# Reading the interface between a minibinder and a TIM44-like domain

The starting design is a 64-residue minibinder with two helices and a C-terminal loop. Its target is a TIM44-like domain-containing protein from Enterococcus, possibly a single domain of it. The binder's helices lie mainly against the target's strands, and its loop runs between helices and strands.

Target sequence: MFYLLLCQERNNKKKELCATVENIFLTIQNAWDHETLEKVRNCYTQRLFEEHQRVLQENEADGVKNHTKKVSIQGLENYRKIHEESFSIRIDFSCLDYTIDRRDRRVISGSRRRQQQFSQIWYFDYDQEGKHWRADFIQPIYTD

Starting binder: MTTEQKINLIFEILFEIEEIGREISPEAARKAAQAILAFREIIQKIREYQRKKNKKYSYNILYQ

Backbone model:
Amino acid sequence: MFYLLLCQERNNKKKELCATVENIFLTIQNAWDHETLEKVRNCYTQRLFEEHQRVLQENEADGVKNHTKKVSIQGLENYRKIHEESFSIRIDFSCLDYTIDRRDRRVISGSRRRQQQFSQIWYFDYDQEGKHWRADFIQPIYTD
Amino acid sequence: MTTEQKINLIFEILFEIEEIGREISPEAARKAAQAILAFREIIQKIREYQRKKNKKYSYNILYQ
């Protein structure tokens, strides 16, 4: 009885954490597409927010916009606890990824129609005051 | 190895050290975790420098 209750509790925490990761990830991807990162600042640590906001500002200054559309999460794997308030997790996903010229809306790079595959490790830190998780760092995954 | 592959290898080593540290003591585990967090900070600064030299517009291609 006690062992089964512990196993069920662990499964519920994993499901809740996966749902949180998916929600933050999809929320950020959508905000990037709409250039509304300010509206989802609570999904970020300050330093990751500043990094992404700077890239948006530079894209605007260069007269271009990058789109991320039809984002589809294909898997969450390889959870790694760093400490009680920090972890990483691998996200496998696909999306449409294309960059346009703001003047004539011509595609400069990528494709409006072809799903591209991505694998990234996302790092999350817990905000004790806000009582929620924030994305802090993203790394690509490489194979030999 | 590319620079990004070297970075990934260092992360793998640091996570392995943290796992070993948990077997030794809570203090060793905390020190290993601090090393992971410090390395994240260093890499974020390195990426900022490299982005200015080799501009990329795509959100997800930033992390390829």
């Amino acid at each position: 009885m006690f062992y089964l209750l512990l196993c069920q509790e662990r499964n519920n925490k994993k499901k809740e954490l996966c749902a949180t990761v998916e929600n933050i990830f999809l929320t950020i991807q959508n905000a990037w597409d709409h250039e509304t990162l300010e509206k989802v600042r609570n999904c970020y640590t300050q330093r990751l927010f500043e990094e992404h906001q700077r890239v948006l500002q530079e894209n605007e200054a260069d007269g271009v916009k990058n789109h991320t559309k039809k984002v589809s999460i294909q898997g969450l794997e390889n959870y790694r606890k760093i400490h009680e308030e920090s972890f990483s997790i691998r996200i496998d996903f696909s999306c449409l990824d294309y960059t346009i010229d703001r003047r004539d809306r011509r595609v400069i790079s990528g494709s409006r129609r072809r799903q591209q595959q991505f694998s990234q490790i996302w790092y999350f830190d817990y905000d004790q005051e806000g009582k929620h998780w924030r994305a802090d760092f993203i790394q690509p995954i490489y194979t030999d | 190895m590319t620079t990004e592959q070297k970075i990934n290898l260092i992360f793998e080593i640091l996570f392995e050290i943290e796992e070993i540290g948990r077997e030794i003591s809570p203090e060793a585990a905390r020190k290993a975790a601090q090393a992971i967090l410090a390395f994240r900070e260093i890499i974020q600064k390195i990426r900022e420098y490299q982005r200015k030299k080799n501009k990329k517009y795509s959100y997800n291609i930033l992390y390829q």

All structures here are computed, and every statement about binding is a prediction from a modeled interface, not a measurement.

Each mutant is built on and compared with the reference, the best design so far. Its swaps carry forward only if it becomes the new reference.

## The first helix against the strands

The first mutant swaps E to V at position 12, where the glutamate forms a salt bridge with target R80. For this variant, binding probably deteriorates. Valine finds no lasting partner, and losing the charge pair is the likely cost.

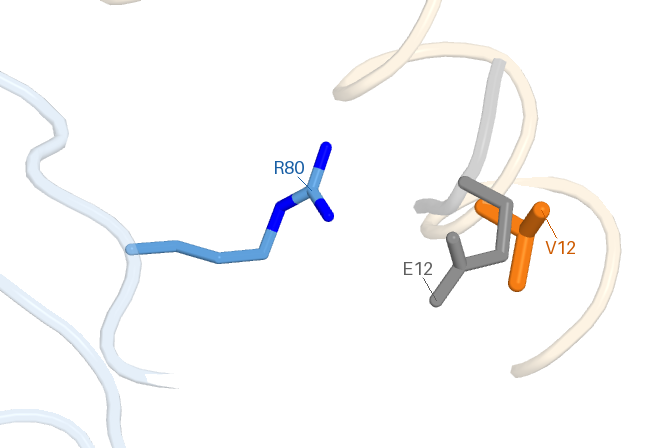
E to V at position 12 beside target R80, with the old side chain gray, the new one orange and the target's residues blue. Only one of the repeated predictions is pictured each time, with dashes for its possible hydrogen bonds; some don't hold up in repeat predictions, and the text doesn't count them.

Next comes F to V at position 11, whose ring rests on target Y123, F137 and Q139. The model predicts impaired binding. Valine only grazes Y123 and Q139, and is probably too short to cover this partly aromatic patch.

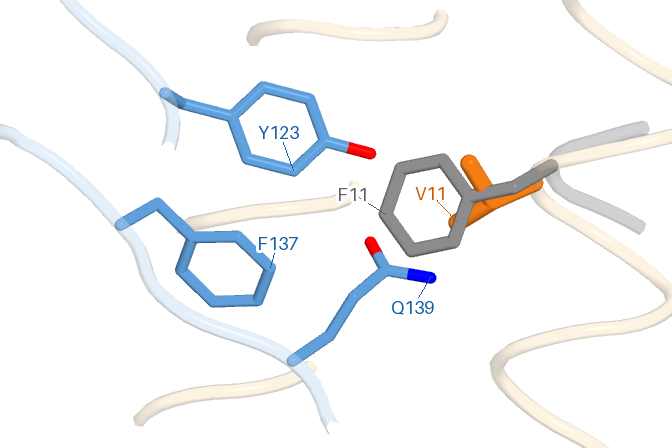
F to V at position 11, with target Y123, F137 and Q139.

## The loop's pocket and the second helix's arginines

In the loop, Y to L at position 59 replaces a ring lying against target I28, Q29, W32 and H52. Modeling suggests that the binder gains a great deal of affinity, and this mutant becomes the reference. Leucine keeps the contacts with W32 and H52, along with a backbone hydrogen bond to target N66. Tyrosine may fit this pocket awkwardly, though the contacts alone do not explain the gain.

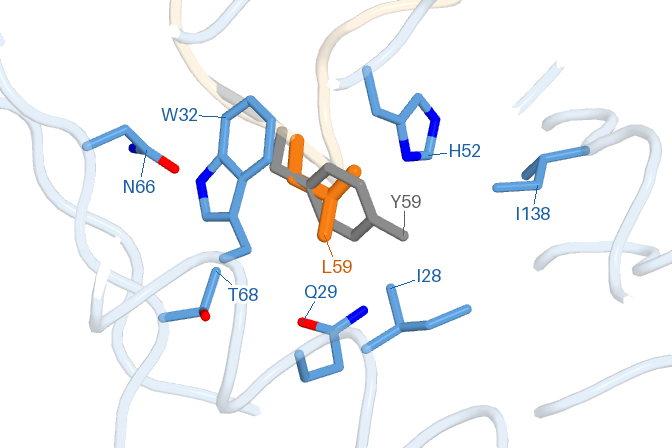
Y to L at position 59, with target I28, Q29, W32, H52 and N66.

Swapping R to L at position 40 replaces an arginine that lies on target Y123 and F137 and pairs with D125 and D136, close to the target's own R47. Binding probably deteriorates sharply. Leucine holds no stable contact, presumably lacking both the reach and the charge for this acidic site.

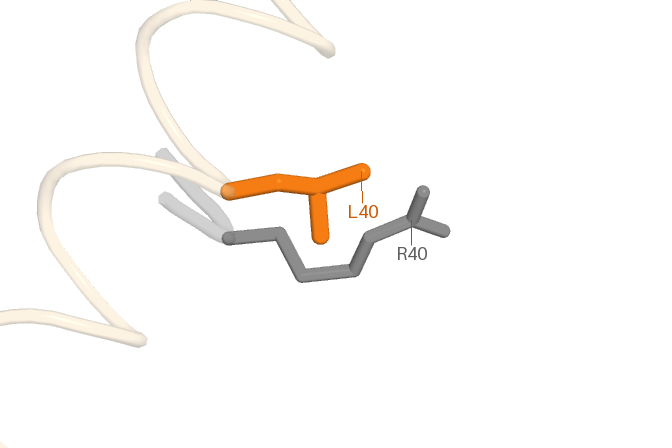
R to L at position 40, with the old binder overlaid on the new pose and no target residue near enough to draw.

Another mutant combines R to V at position 40 with R to M at position 47. Binder R47 shares target F137 with binder R40 and also hydrogen-bonds to the backbone of target I138. The prediction is severely impaired binding. Both new residues touch F137, and valine touches target Y123, but the salt bridges and the hydrogen bond vanish. Nonpolar contact seems insufficient here, although the two swaps' effects cannot be separated.

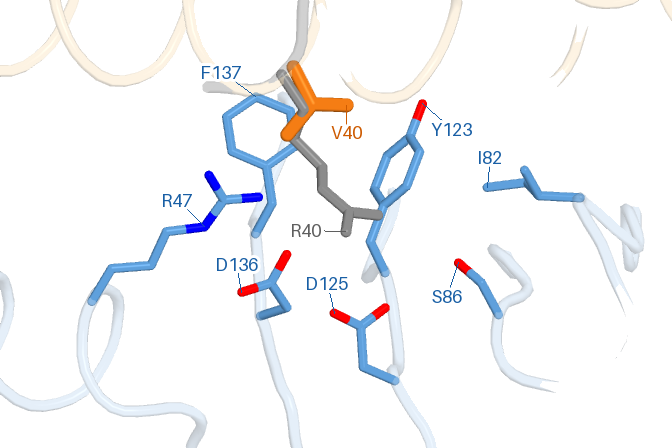
R to V at position 40, with target Y123, D125, D136 and F137.

## Along the loop, and the charge pair at target R80

Two conservative swaps come together: E to D at position 12, the partner of target R80, and I to L at position 61, which brushes target D97 and F118. Modeling suggests that the binder retains its affinity, and the reference stands. Aspartate keeps the salt bridge and leucine settles against F118, so preserving each side chain's character appears sufficient.

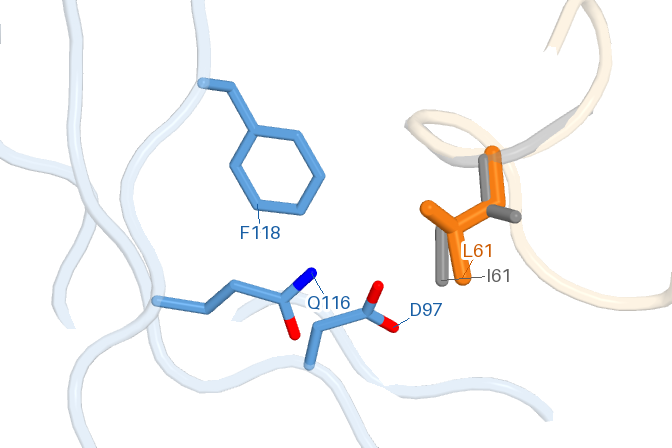
I to L at position 61, with target D97, Q116 and F118.

The next mutant pairs Y to G at position 57 with L to R at position 59. The tyrosine contacts target N59, D62, V64 and T99, while the leucine sits on target W32 and H52. For this variant, binding probably weakens. The binder shifts, glycine makes no persistent contact, and arginine takes over several of tyrosine's partners, forming a salt bridge with D62. The missing ring and the vacated pocket could each contribute.

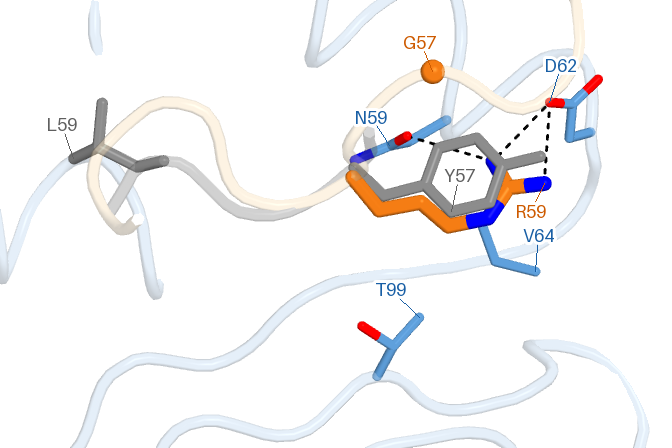
Y to G at position 57 and L to R at position 59 near target N59, D62, V64 and T99, with the old binder overlaid on the new pose.

Y to R at position 63 replaces a residue that hydrogen-bonds to target E51 and H52 and leans on I138 and P140. The model predicts impaired binding. Arginine keeps P140 and adds a backbone hydrogen bond to target Y142, but does not pair with E51. The site seems to prefer a ring that presents a hydroxyl.

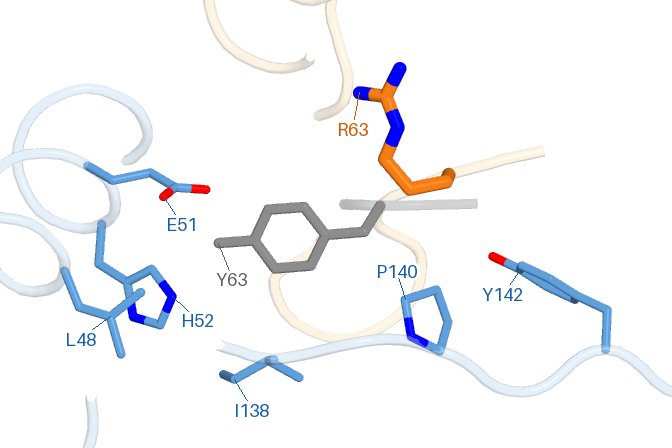
Y to R at position 63, with target E51, H52, I138, P140 and Y142.

L to F at position 59 revisits the pocket at target W32 and H52. Modeled affinity stays about level, so leucine remains. Phenylalanine also reaches target I28, Q29 and W122, to no evident benefit. Since a ring is tolerated, tyrosine's drawback may be its hydroxyl.

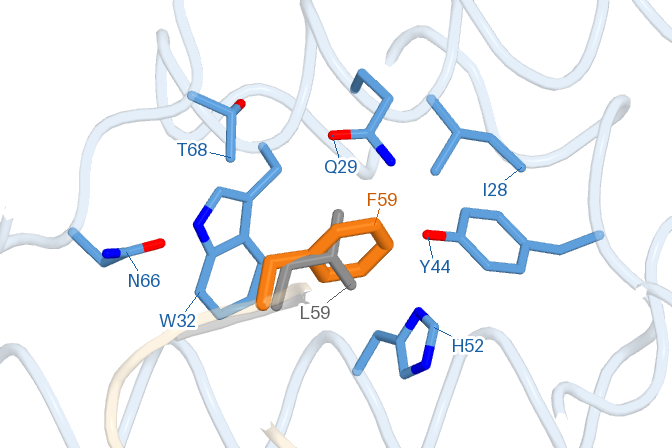
L to F at position 59, with target I28, Q29, W32 and H52.

## The middle of the second helix

R to Q at position 47 alters the binder arginine that touches target F137 and bonds to the I138 backbone. Binding probably deteriorates greatly. Glutamine merely skims target E51 and P140, and binder N8 and F11 lose contacts too. Arginine's long reach to that backbone may help seat both helices.

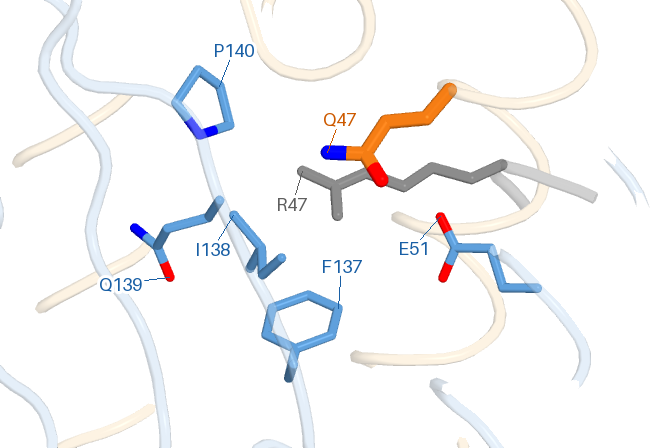
R to Q at position 47, with target E51, F137, I138 and P140.

E to D at position 41 shortens a side chain in faint contact with target R47. The model predicts essentially unaltered binding, and the swap is not kept. Aspartate forms a salt bridge with that arginine, but competition from water may leave such a pair worth little.

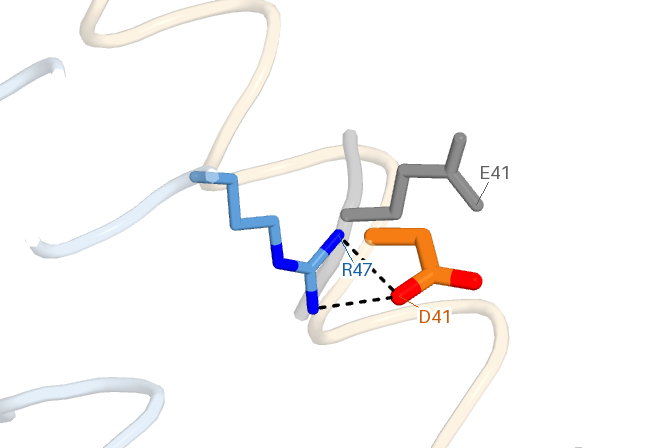
E to D at position 41, with target R47.

Q to E at position 44 puts a negative charge on a residue that hydrogen-bonds to target R47. Modeling suggests that the binder loses affinity, even though glutamate forms a salt bridge with that arginine and touches target F137. Repulsion from nearby target D136 is one possible reason.

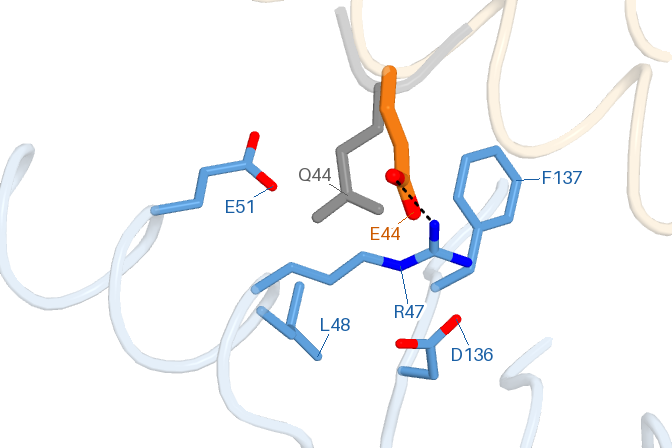
Q to E at position 44, with target R47, D136 and F137.

## Sites across both helices and the loop

E to Q at position 4, against target P140 and Y142, accompanies L to Q at position 59, against target W32 and H52. Binding probably persists about unchanged, and the reference stays. Both glutamines preserve those contacts, and binder Q59 adds a hydrogen bond to target Q29 while losing its backbone bond to target N66. The pocket apparently accepts some polarity.

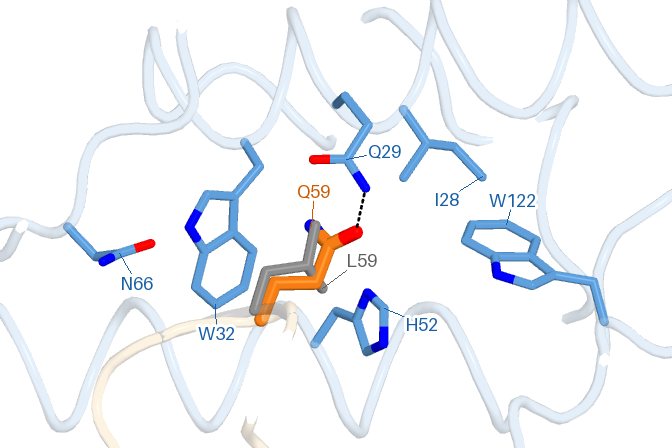
L to Q at position 59, with target Q29, W32, H52 and N66.

E to Q at position 4 appears again, now with Q to R at position 44, the glutamine bonded to target R47. The model predicts improved binding, and both swaps enter the reference. Binder Q4 keeps the same neighbors, while binder R44 forms a salt bridge with target D136 and a hydrogen bond to its backbone. These plausibly outweigh the like charge of target R47, but neither swap is tested alone, so the gain belongs to the pair.

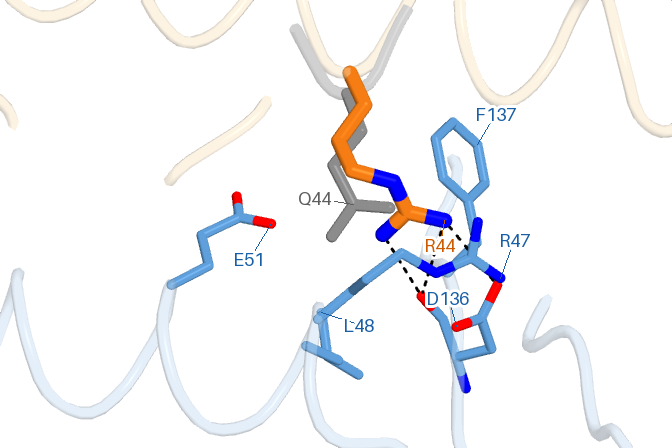
Q to R at position 44, with target R47, E51 and D136.

F to A at position 15 comes with N to H at position 60. The phenylalanine covers target R80, I82 and Y123; the asparagine bonds to target Q29 and Q120 and rests on F93 and F118. Modeling suggests a loss of affinity. Alanine retains only R80, while histidine keeps everything except the backbone bond to Q120. Either the reduced packing or the missing bond could be responsible.

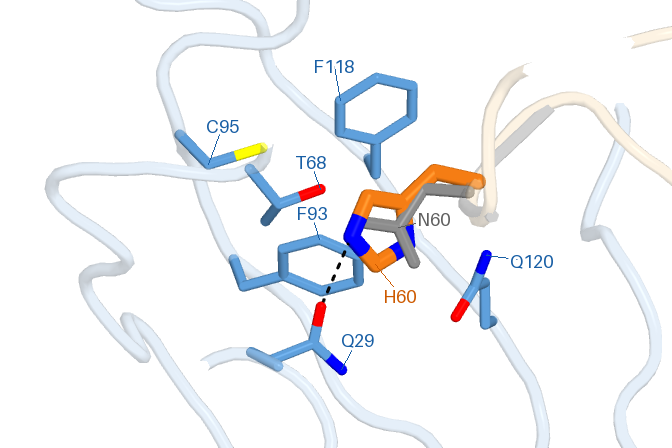
N to H at position 60, with target Q29, F93, F118 and Q120.

N to D at position 60 changes the same asparagine, alongside R to Q at position 51, which touches target V55 and pairs with E58. For this variant, binding probably deteriorates. Glutamine offers E58 only a hydrogen bond and leaves V55, while aspartate keeps asparagine's partners. The cost may lie in the lost salt bridge, in placing a charge beside target F93 and F118, or in both.

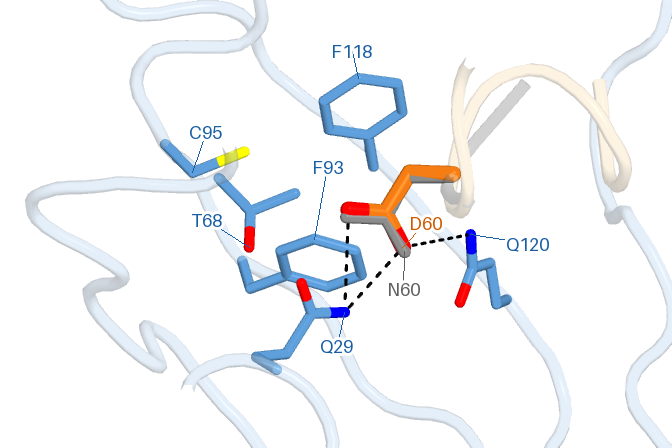
N to D at position 60, with target Q29, F93, F118 and Q120.

## Around target F137 and Q139

I to A at position 43 trims a side chain resting on target F137. The model predicts little change in binding, and isoleucine stays. Alanine still reaches the ring, as binder R44 now does, so bulk here seems dispensable.

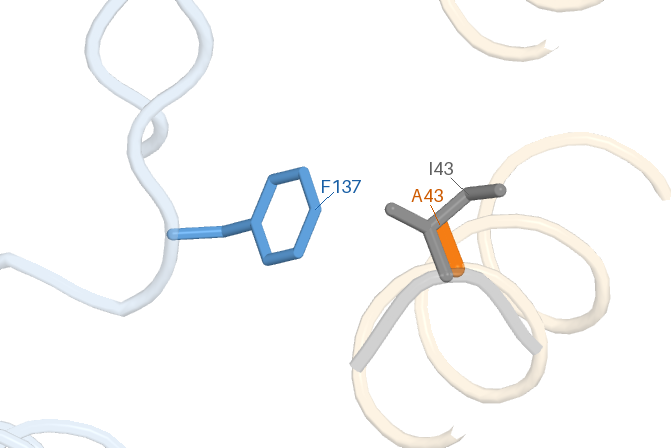
I to A at position 43, with target F137.

F to Y at position 11 adds a hydroxyl to the ring on target Y123, F137 and Q139. Modeling suggests a large loss of affinity. Tyrosine hydrogen-bonds to target S88 and touches I121 and Y123, but gives up F137 and Q139. Accommodating the hydroxyl probably draws the ring out of its seat.

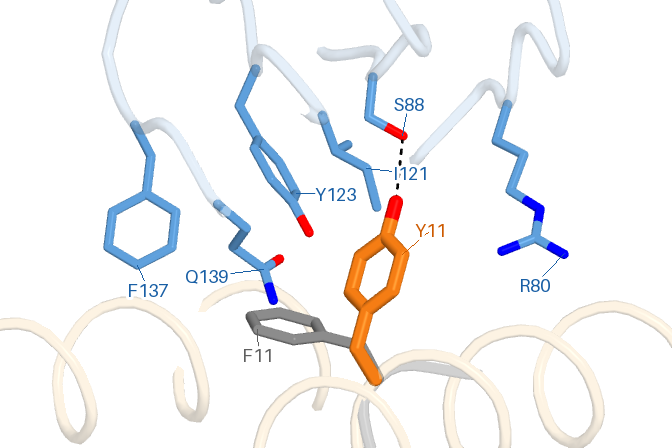
F to Y at position 11, with target S88, I121, Y123, F137 and Q139.

N to V at position 8 replaces an amide that hydrogen-bonds to target Q139 and the P140 backbone. Binding probably remains about the same, leaving the reference in place. Valine nestles against target I121, Q139 and I141, while binder Q4 and R47 pick up bonds to Q139, which may offset those lost.

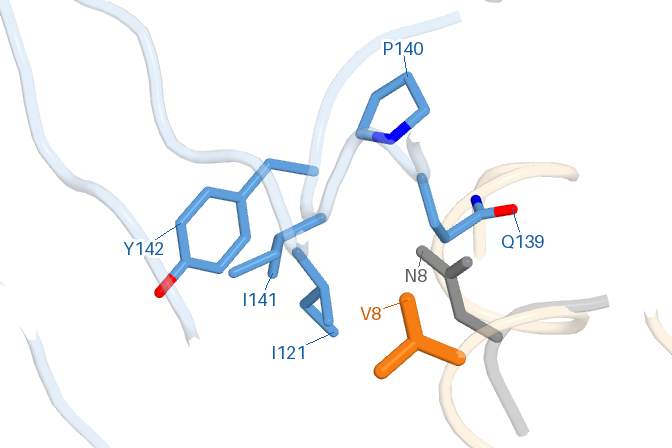
N to V at position 8, with target I121, Q139, P140 and I141.

## The whole interface

The best design carries E to Q at position 4, Q to R at position 44 and Y to L at position 59. It is predicted to bind far better than the start.

Final binder: MTTQQKINLIFEILFEIEEIGREISPEAARKAAQAILAFREIIRKIREYQRKKNKKYSLNILYQ

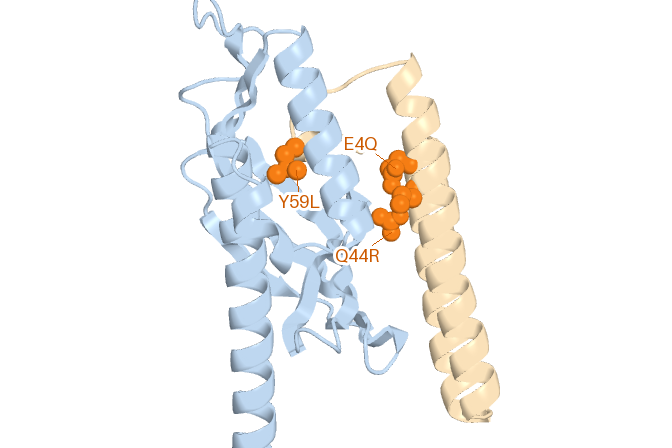
The final complex, with the target pale blue, the binder pale orange and the side chains that differ from the start as orange spheres.

On the binder's first helix, the predictions favor phenylalanine at position 11, over both valine and tyrosine, and an acid at position 12 facing target R80. On the second, they strongly favor arginine at position 40, for target D125 and D136, and at position 47, for the target I138 backbone. Arginine at position 44 is favored together with glutamine at position 4, whereas glutamate at 44 is best avoided.

In the loop, the predictions favor tyrosine at position 63 but disfavor it at position 59, where leucine or phenylalanine serves and glutamine appears tolerated. Keeping binder F15, R51, Y57 and N60 is prudent, though that evidence comes only from paired swaps. Positions 8, 41, 43 and 61 tolerate the replacements tried. Above all, the predictions argue against trading the two anchoring arginines for neutral residues, or giving up a well-seated ring for one more hydrogen bond.